# Redesigning a nanobody against RecX

The target is the bacterial regulatory protein RecX: MTTPNHQIRCYSAALKMLMRREHSKLELFNKLQLKGYDDEIIDSAITQLVEQNYQSDERFAEAFILMRFNQGKGPVRIASELKLRGISSFNLSDFDWFKSAKEIRKKKFGDIVSLDFKEQAKQKRFLQSRGFNLDQINQSF

The starting nanobody, numbered sequentially rather than by an antibody scheme: QVQLVESGGGLVQAEGSLRLSCLVSGDISGYIFVGWYRQAPGKQREFVARITSADVTIYADSVRGRFTISKDNSKKTLYLQMGSLQPEDTAVYYCRLYGDGSYWGQGTQVTVSS

Predicted complex (target, then binder):
């Protein structure tokens, strides 16, 4: 049985989370469910926060992409992470991922391109782990 | 407009198995998750399992290890394979889609006899 106190607490918890950073709807839903709120109460709180423009999946995606780009992550990894957070539509085109891959390789390994096949393979595995695609990795050398 | 239709409920003996199906129709682009909930007589509807559009599954503790959620995107169908059923699993089982809003099916009765 829901009560006004439970609705206020759920809304306040979600708002507190959003005041720290953007959240996707799925992130909020999962966190509020872990706190023990019923789905009806969670639905009401999230709907209200969306209507008030305190929650936006679009703003979450934009903030998340920028943060991960600044952390040196590539677009393949960022897309996967967004999908896990319930984001099915997002725009990665505002960033130069070829330039980013090159800068990340140089920062980790230095400016000089190694001619050693084993060293190049090591560097390619590193860039792949960061989430760059094959073309971006190859052109980083 | 999204519509959900459950099927596969029925009467089964304890330790038995059932498979529930939920046919989803309408525009579901951008949905976040689909899942199963249940409501026993005199109790609140409770979460059973969900699967996100990215295939991440989550289960209630009471069904973990006994129930398996899955989906077939080509058939637009959500499944719940229920094993090791106990009388406590007796409930009306509801299918749900969460996205722009929350959509519910009509429910299918599962009755587990001792």

All structures and binding effects described here were predicted by computation, and none was measured.

1. The first design made two replacements in the nanobody, Phe33 to Ile in CDR1 and Tyr98 to Phe in CDR3. Both original rings rested against the target's Phe29. The pair was predicted to be severely damaging, and the starting sequence remained the incumbent, the best design so far. No reliable bound arrangement emerged. Losing the ring at 33 or the hydroxyl at 98 may have upset the fit around Phe29, but the effects could not be separated.

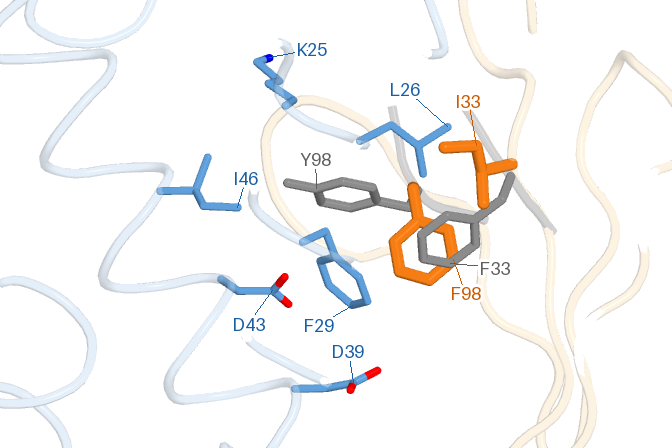
Phe33 to Ile and Tyr98 to Phe, overlaid on the earlier pose, with old side chains in gray, new ones in orange, and target Lys25, Leu26, Phe29, Asp39, Asp43 and Ile46 in blue. In every panel, a dashed line is a polar contact in that particular model; the discussion ignores those that don't recur across predictions.

2. Ile32 to Asp was combined with Tyr98 to Leu. In the incumbent, Ile32 of CDR1 lay against RecX's Lys25 and Leu26, while Tyr98 met its Phe29. This design ranked far worse and could not be placed on the target with confidence. Plausibly, a charged aspartate suited the greasy surface of Leu26 poorly, and leucine could not supply the flat face of a ring.

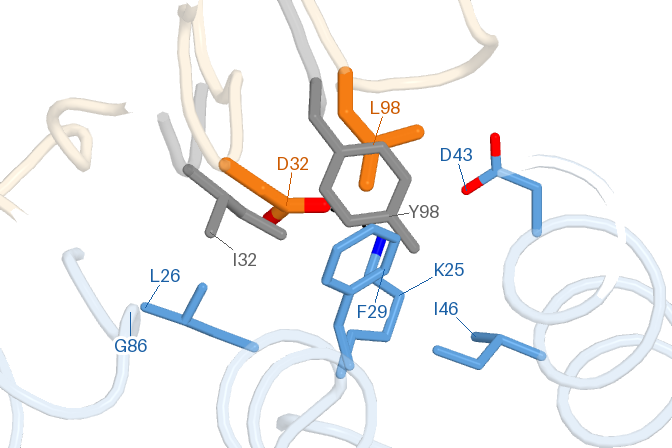
Ile32 to Asp and Tyr98 to Leu, with target Lys25, Leu26, Phe29, Asp43, Ile46 and Gly86.

3. Ile58 to Tyr enlarged a CDR2 residue that only grazed the target's Asn30. The replacement was predicted to be tolerated, without a clear gain, and was not kept. Tyr58 leaned on Asn30 and hydrogen-bonded to it, and the nanobody's Thr52 gained contact with target Leu26. The added contacts did not explain the unchanged ranking, although an exposed hydrogen bond often gains little over one made with water.

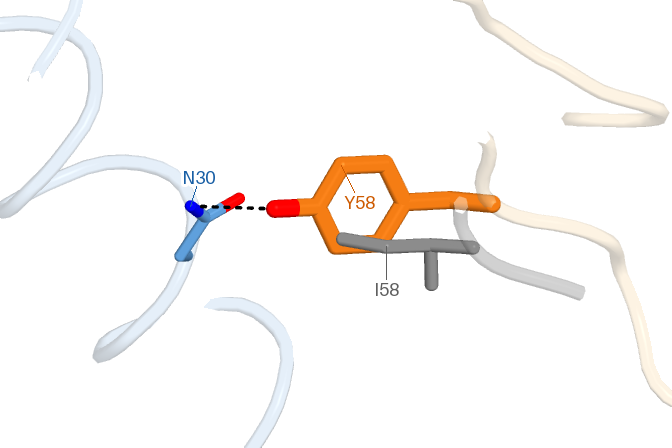
Ile58 to Tyr beside target Asn30.

4. The next design paired Ile32 to Val with Tyr98 to Ile, changing the side chains that met target Lys25 and Leu26 on one hand and Phe29 on the other. It was expected to reduce affinity sharply. With no dependable complex to inspect, one possible reading is that greasiness alone was not enough here: both new residues were hydrophobic, but smaller than those they replaced.

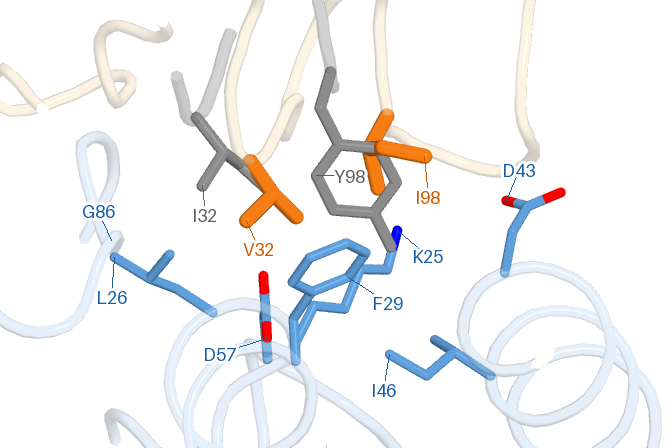
Ile32 to Val and Tyr98 to Ile, with target Lys25, Leu26, Phe29, Asp43, Ile46, Asp57 and Gly86.

5. Val56 to Leu altered a CDR2 residue in slight contact with target Leu84, and Tyr98 to Asn altered the ring beside target Phe29. The result ranked far below the incumbent, and its position on RecX was uncertain. A small polar amide seems a poor substitute for an aromatic surface. Every design that had shrunk residue 98 had now fared badly, though always alongside another replacement.

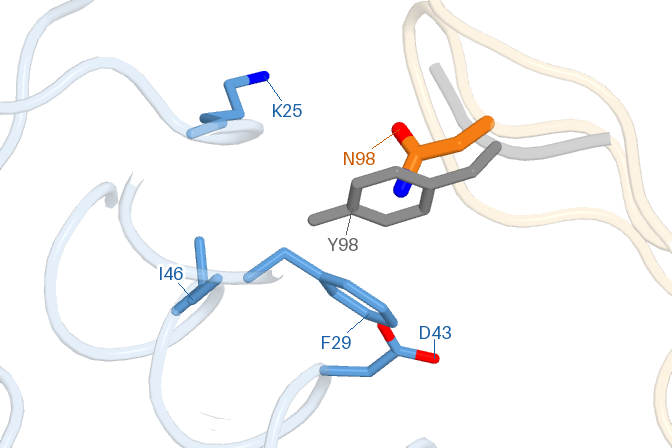
Tyr98 to Asn, with target Lys25, Phe29, Asp43 and Ile46.

6. Ser53 to Ile in CDR2 came with Gly99 to Ser in CDR3. Ser53 had no lasting contact with RecX, and Gly99 merely brushed its Lys25. The combination was predicted to be advantageous and became the incumbent. Ile53 settled against target Lys83, Gly86 and Ser88, the neighboring nanobody residue Ala54 also reached Lys83, and Ser99 made a backbone hydrogen bond with Lys25. Either the broader CDR2 packing or the new bond could have supplied the gain.

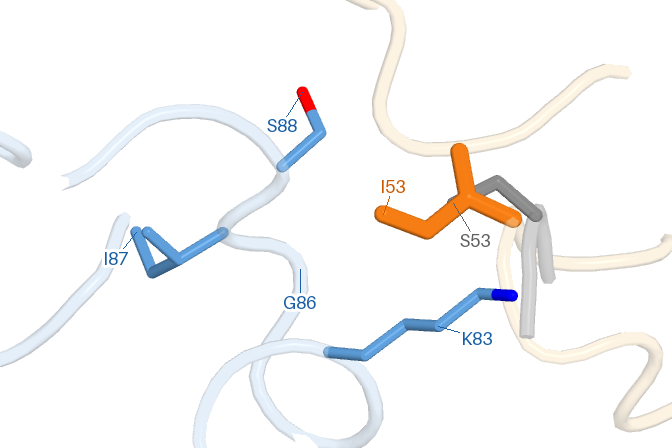
Ser53 to Ile, with target Lys83, Gly86, Ile87 and Ser88.

7. Tyr98 to Trp was tried alone, exchanging the ring that sat against target Phe29. This design ranked better and was carried forward. Trp98 retained Phe29, extended to the target's Lys25 and Ile46, and hydrogen-bonded to its Asp43. The larger indole probably covered this helical surface more fully, which would also fit the poor showing of designs with smaller residues here.

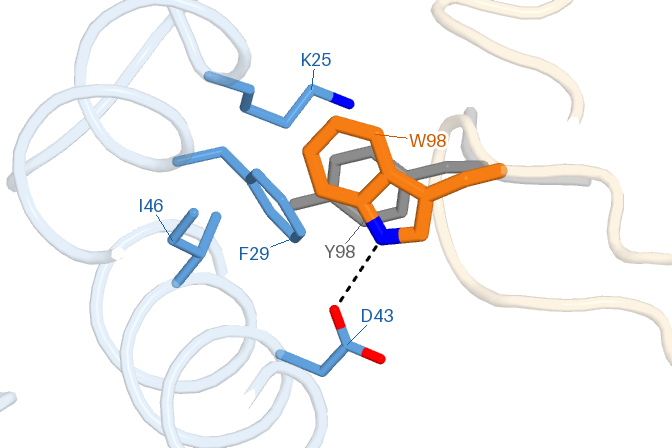
Tyr98 to Trp among target Lys25, Phe29, Asp43 and Ile46.

8. Arg50 to Gly and Arg96 to Lys were made together. Arg50, in CDR2, lay along target Phe29 and hydrogen-bonded to Asn30 and Gln33, while Arg96, in CDR3, formed salt bridges with target Asp39 and Asp43. A large reduction in affinity was expected, and no convincing binding mode was found. Glycine removed the side chain behind Arg50's interactions, and lysine kept the charge at 96 but lacked arginine's forked bonding geometry. Either loss might have been responsible.

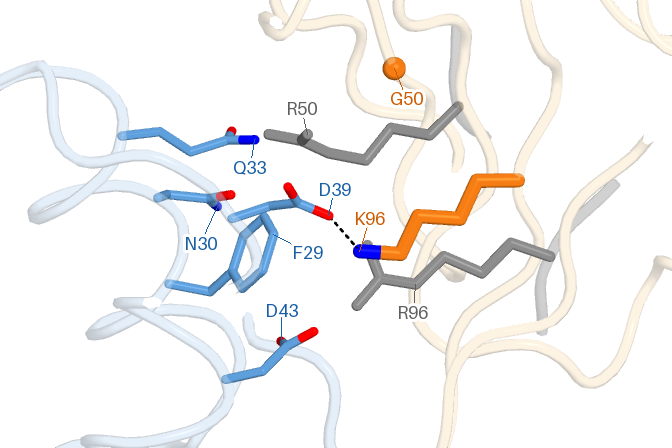
Arg50 to Gly and Arg96 to Lys, with target Phe29, Asn30, Gln33, Asp39 and Asp43.

9. Another design changed the same positions, Arg50 to Phe and Arg96 to Ile. The first arginine engaged RecX's Phe29, Asn30 and Gln33, and the second its Asp39 and Asp43. These replacements were predicted to be highly damaging. The complex could not be modelled reliably, perhaps because nonpolar side chains left the target's amides and carboxylates without partners.

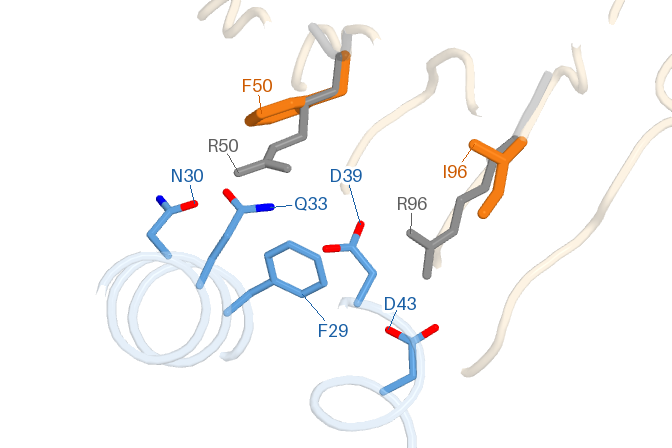
Arg50 to Phe and Arg96 to Ile, overlaid on the earlier pose, with target Phe29, Asn30, Gln33, Asp39 and Asp43.

10. Gly30 to Arg in CDR1 accompanied Ser102 to Thr in CDR3. The old residues made glancing contact with target Ser88 and Asp43, respectively. The ranking hardly moved, so the incumbent stayed. Arg30 and Thr102 made the same faint contacts, suggesting that both sat at the rim, where these side chains added little.

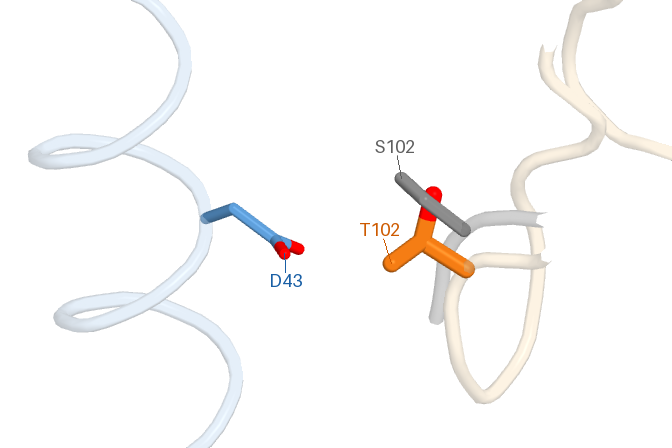
Ser102 to Thr near target Asp43.

11. Within CDR2, Thr52 to Ile was joined by Ala54 to Val. Thr52 rested on target Leu26, and Ala54 fitted against target Lys83 and Leu84. The design ranked much worse, with no trustworthy placement on RecX. Both replacements added bulk, so they may have crowded a loop that already fitted closely, though losing the threonine hydroxyl could also have mattered.

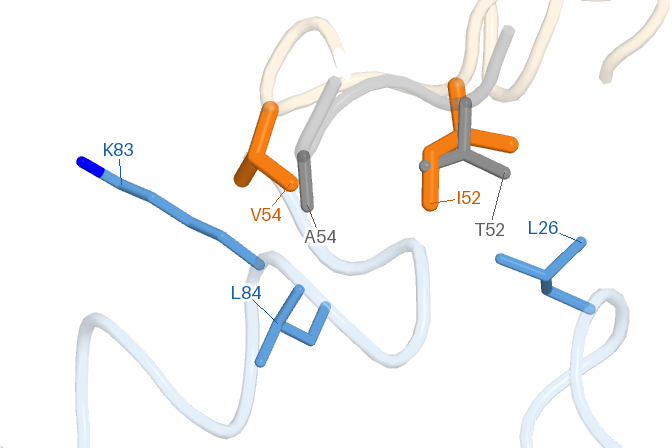
Thr52 to Ile and Ala54 to Val, with target Leu26, Lys83 and Leu84.

12. Ser99 to Thr and Ser102 to Arg both fell in CDR3. Ser99 had the backbone hydrogen bond with target Lys25, and Ser102 skimmed target Asp43. Affinity was expected to fall steeply. Thr99 kept only a light touch on Lys25, Arg102 scarcely reached target Glu40 and Asp43, and the nanobody's Trp98 lost its hydrogen bond to Asp43. The branched threonine or the long arginine may have shifted the loop, with no new salt bridge to compensate.

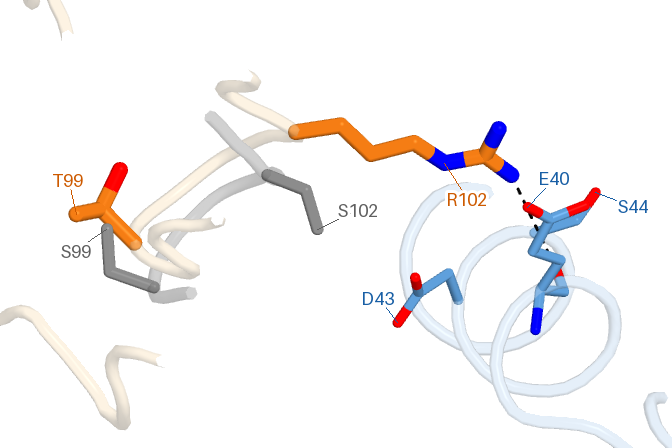
Ser99 to Thr and Ser102 to Arg, with target Glu40, Asp43 and Ser44.

13. Ser102 to Thr was then made by itself, at the serine lying just within reach of target Asp43. It was predicted to be tolerated but was not adopted. Thr102 had no persistent target contact, and the bond from nanobody Trp98 to Asp43 disappeared again. Since the ranking held, that bond was probably not the main benefit of tryptophan, nor its loss the main trouble in the previous design.

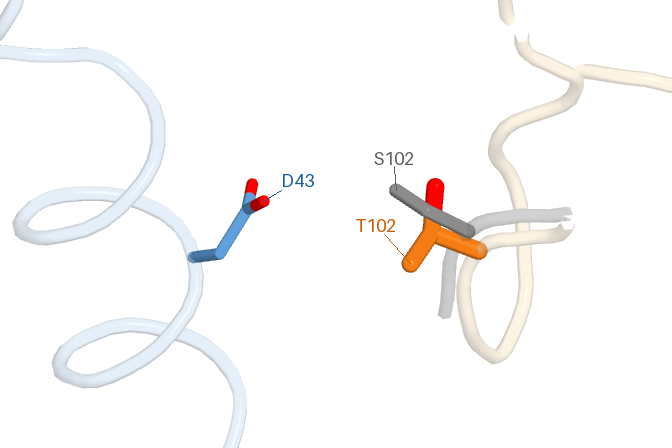
Ser102 to Thr, shown with target Asp43.

14. Tyr31 to Leu in CDR1 and Thr57 to Leu in CDR2 replaced residues that made no consistent contact with RecX. The pair was expected to enhance affinity, and this design took over as incumbent. Leu31 only brushed target Ser88, and Leu57 still had no steady partner. Elsewhere, nanobody Phe33 gained packing against target Leu26, while Trp98 lost its hydrogen bond to target Asp43 and nanobody Asp100 lost a salt bridge with target Lys25. The loops may have settled differently, but the contacts did not clearly explain the gain.

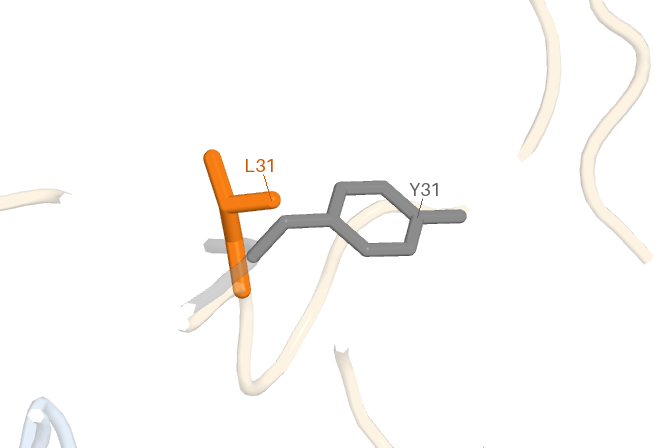
Tyr31 to Leu, with no target residue near enough to draw.

15. Arg50 to Leu changed only the residue that lay on target Phe29 and hydrogen-bonded to Gln33. It ranked far worse than the incumbent and yielded no credible complex. Here the loss could be assigned to position 50 alone. Leucine, like glycine and phenylalanine before it, lacked arginine's combination of long reach and a polar tip, which this site appears to need.

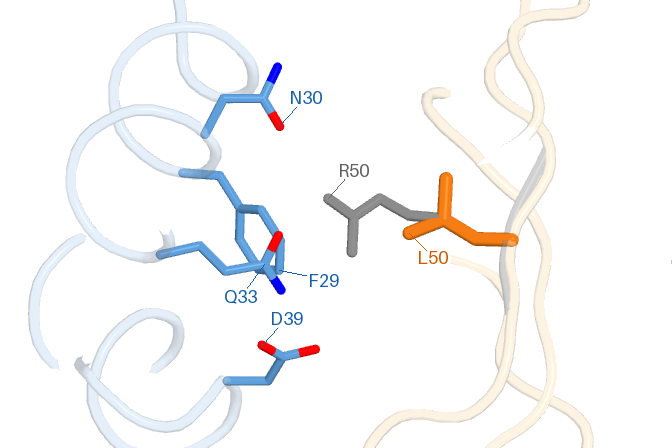
Arg50 to Leu, overlaid on the earlier pose, with target Phe29, Asn30, Gln33 and Asp39.

The best overall was design 14, which carried Tyr31 to Leu, Ser53 to Ile, Thr57 to Leu, Tyr98 to Trp and Gly99 to Ser. It ranked far better than the starting nanobody, and its interface was predicted with moderate confidence.

Its sequence: QVQLVESGGGLVQAEGSLRLSCLVSGDISGLIFVGWYRQAPGKQREFVARITIADVLIYADSVRGRFTISKDNSKKTLYLQMGSLQPEDTAVYYCRLWSDGSYWGQGTQVTVSS

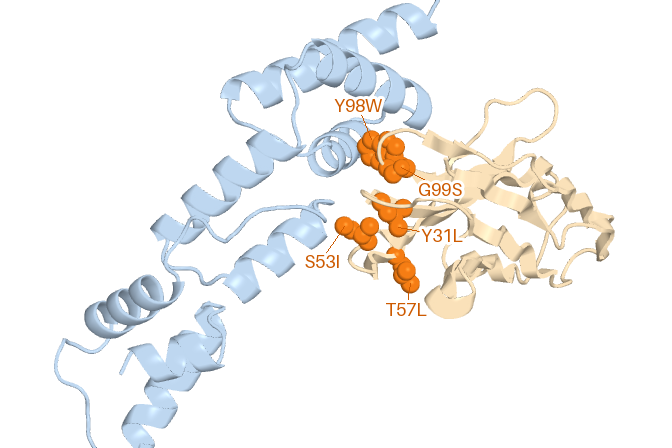
The whole final complex, with RecX in pale blue, the nanobody in pale orange, and side chains that differ from the start as orange spheres.

Against RecX, the predictions favor a binder that covers the helical patch of Lys25, Leu26, Phe29 and Ile46 and offers polar partners around it. The firmest evidence, from single replacements, supports a large aromatic tryptophan at binder position 98 and arginine at 50, which spans target Phe29 and Gln33. The binder's hydrophobic Ile32 and Phe33 complete that packing. Along the acidic edge, its Tyr37 hydrogen-bonds to target Asp39, and its Arg45 and Arg96 pair with target Glu40 and Asp43, though none of these was tested alone. The predictions also favor Ile53, facing target Lys83, Gly86 and Ser88, together with Ser99, and they favor leucines at 31 and 57 as a pair.

They argue against removing the arginine at 50. Less certainly, because the replacements came in pairs, they also disfavor smaller residues at 32, 33 and 98, substitutes for Arg96, extra bulk at 52 and 54, and threonine at 99 combined with arginine at 102.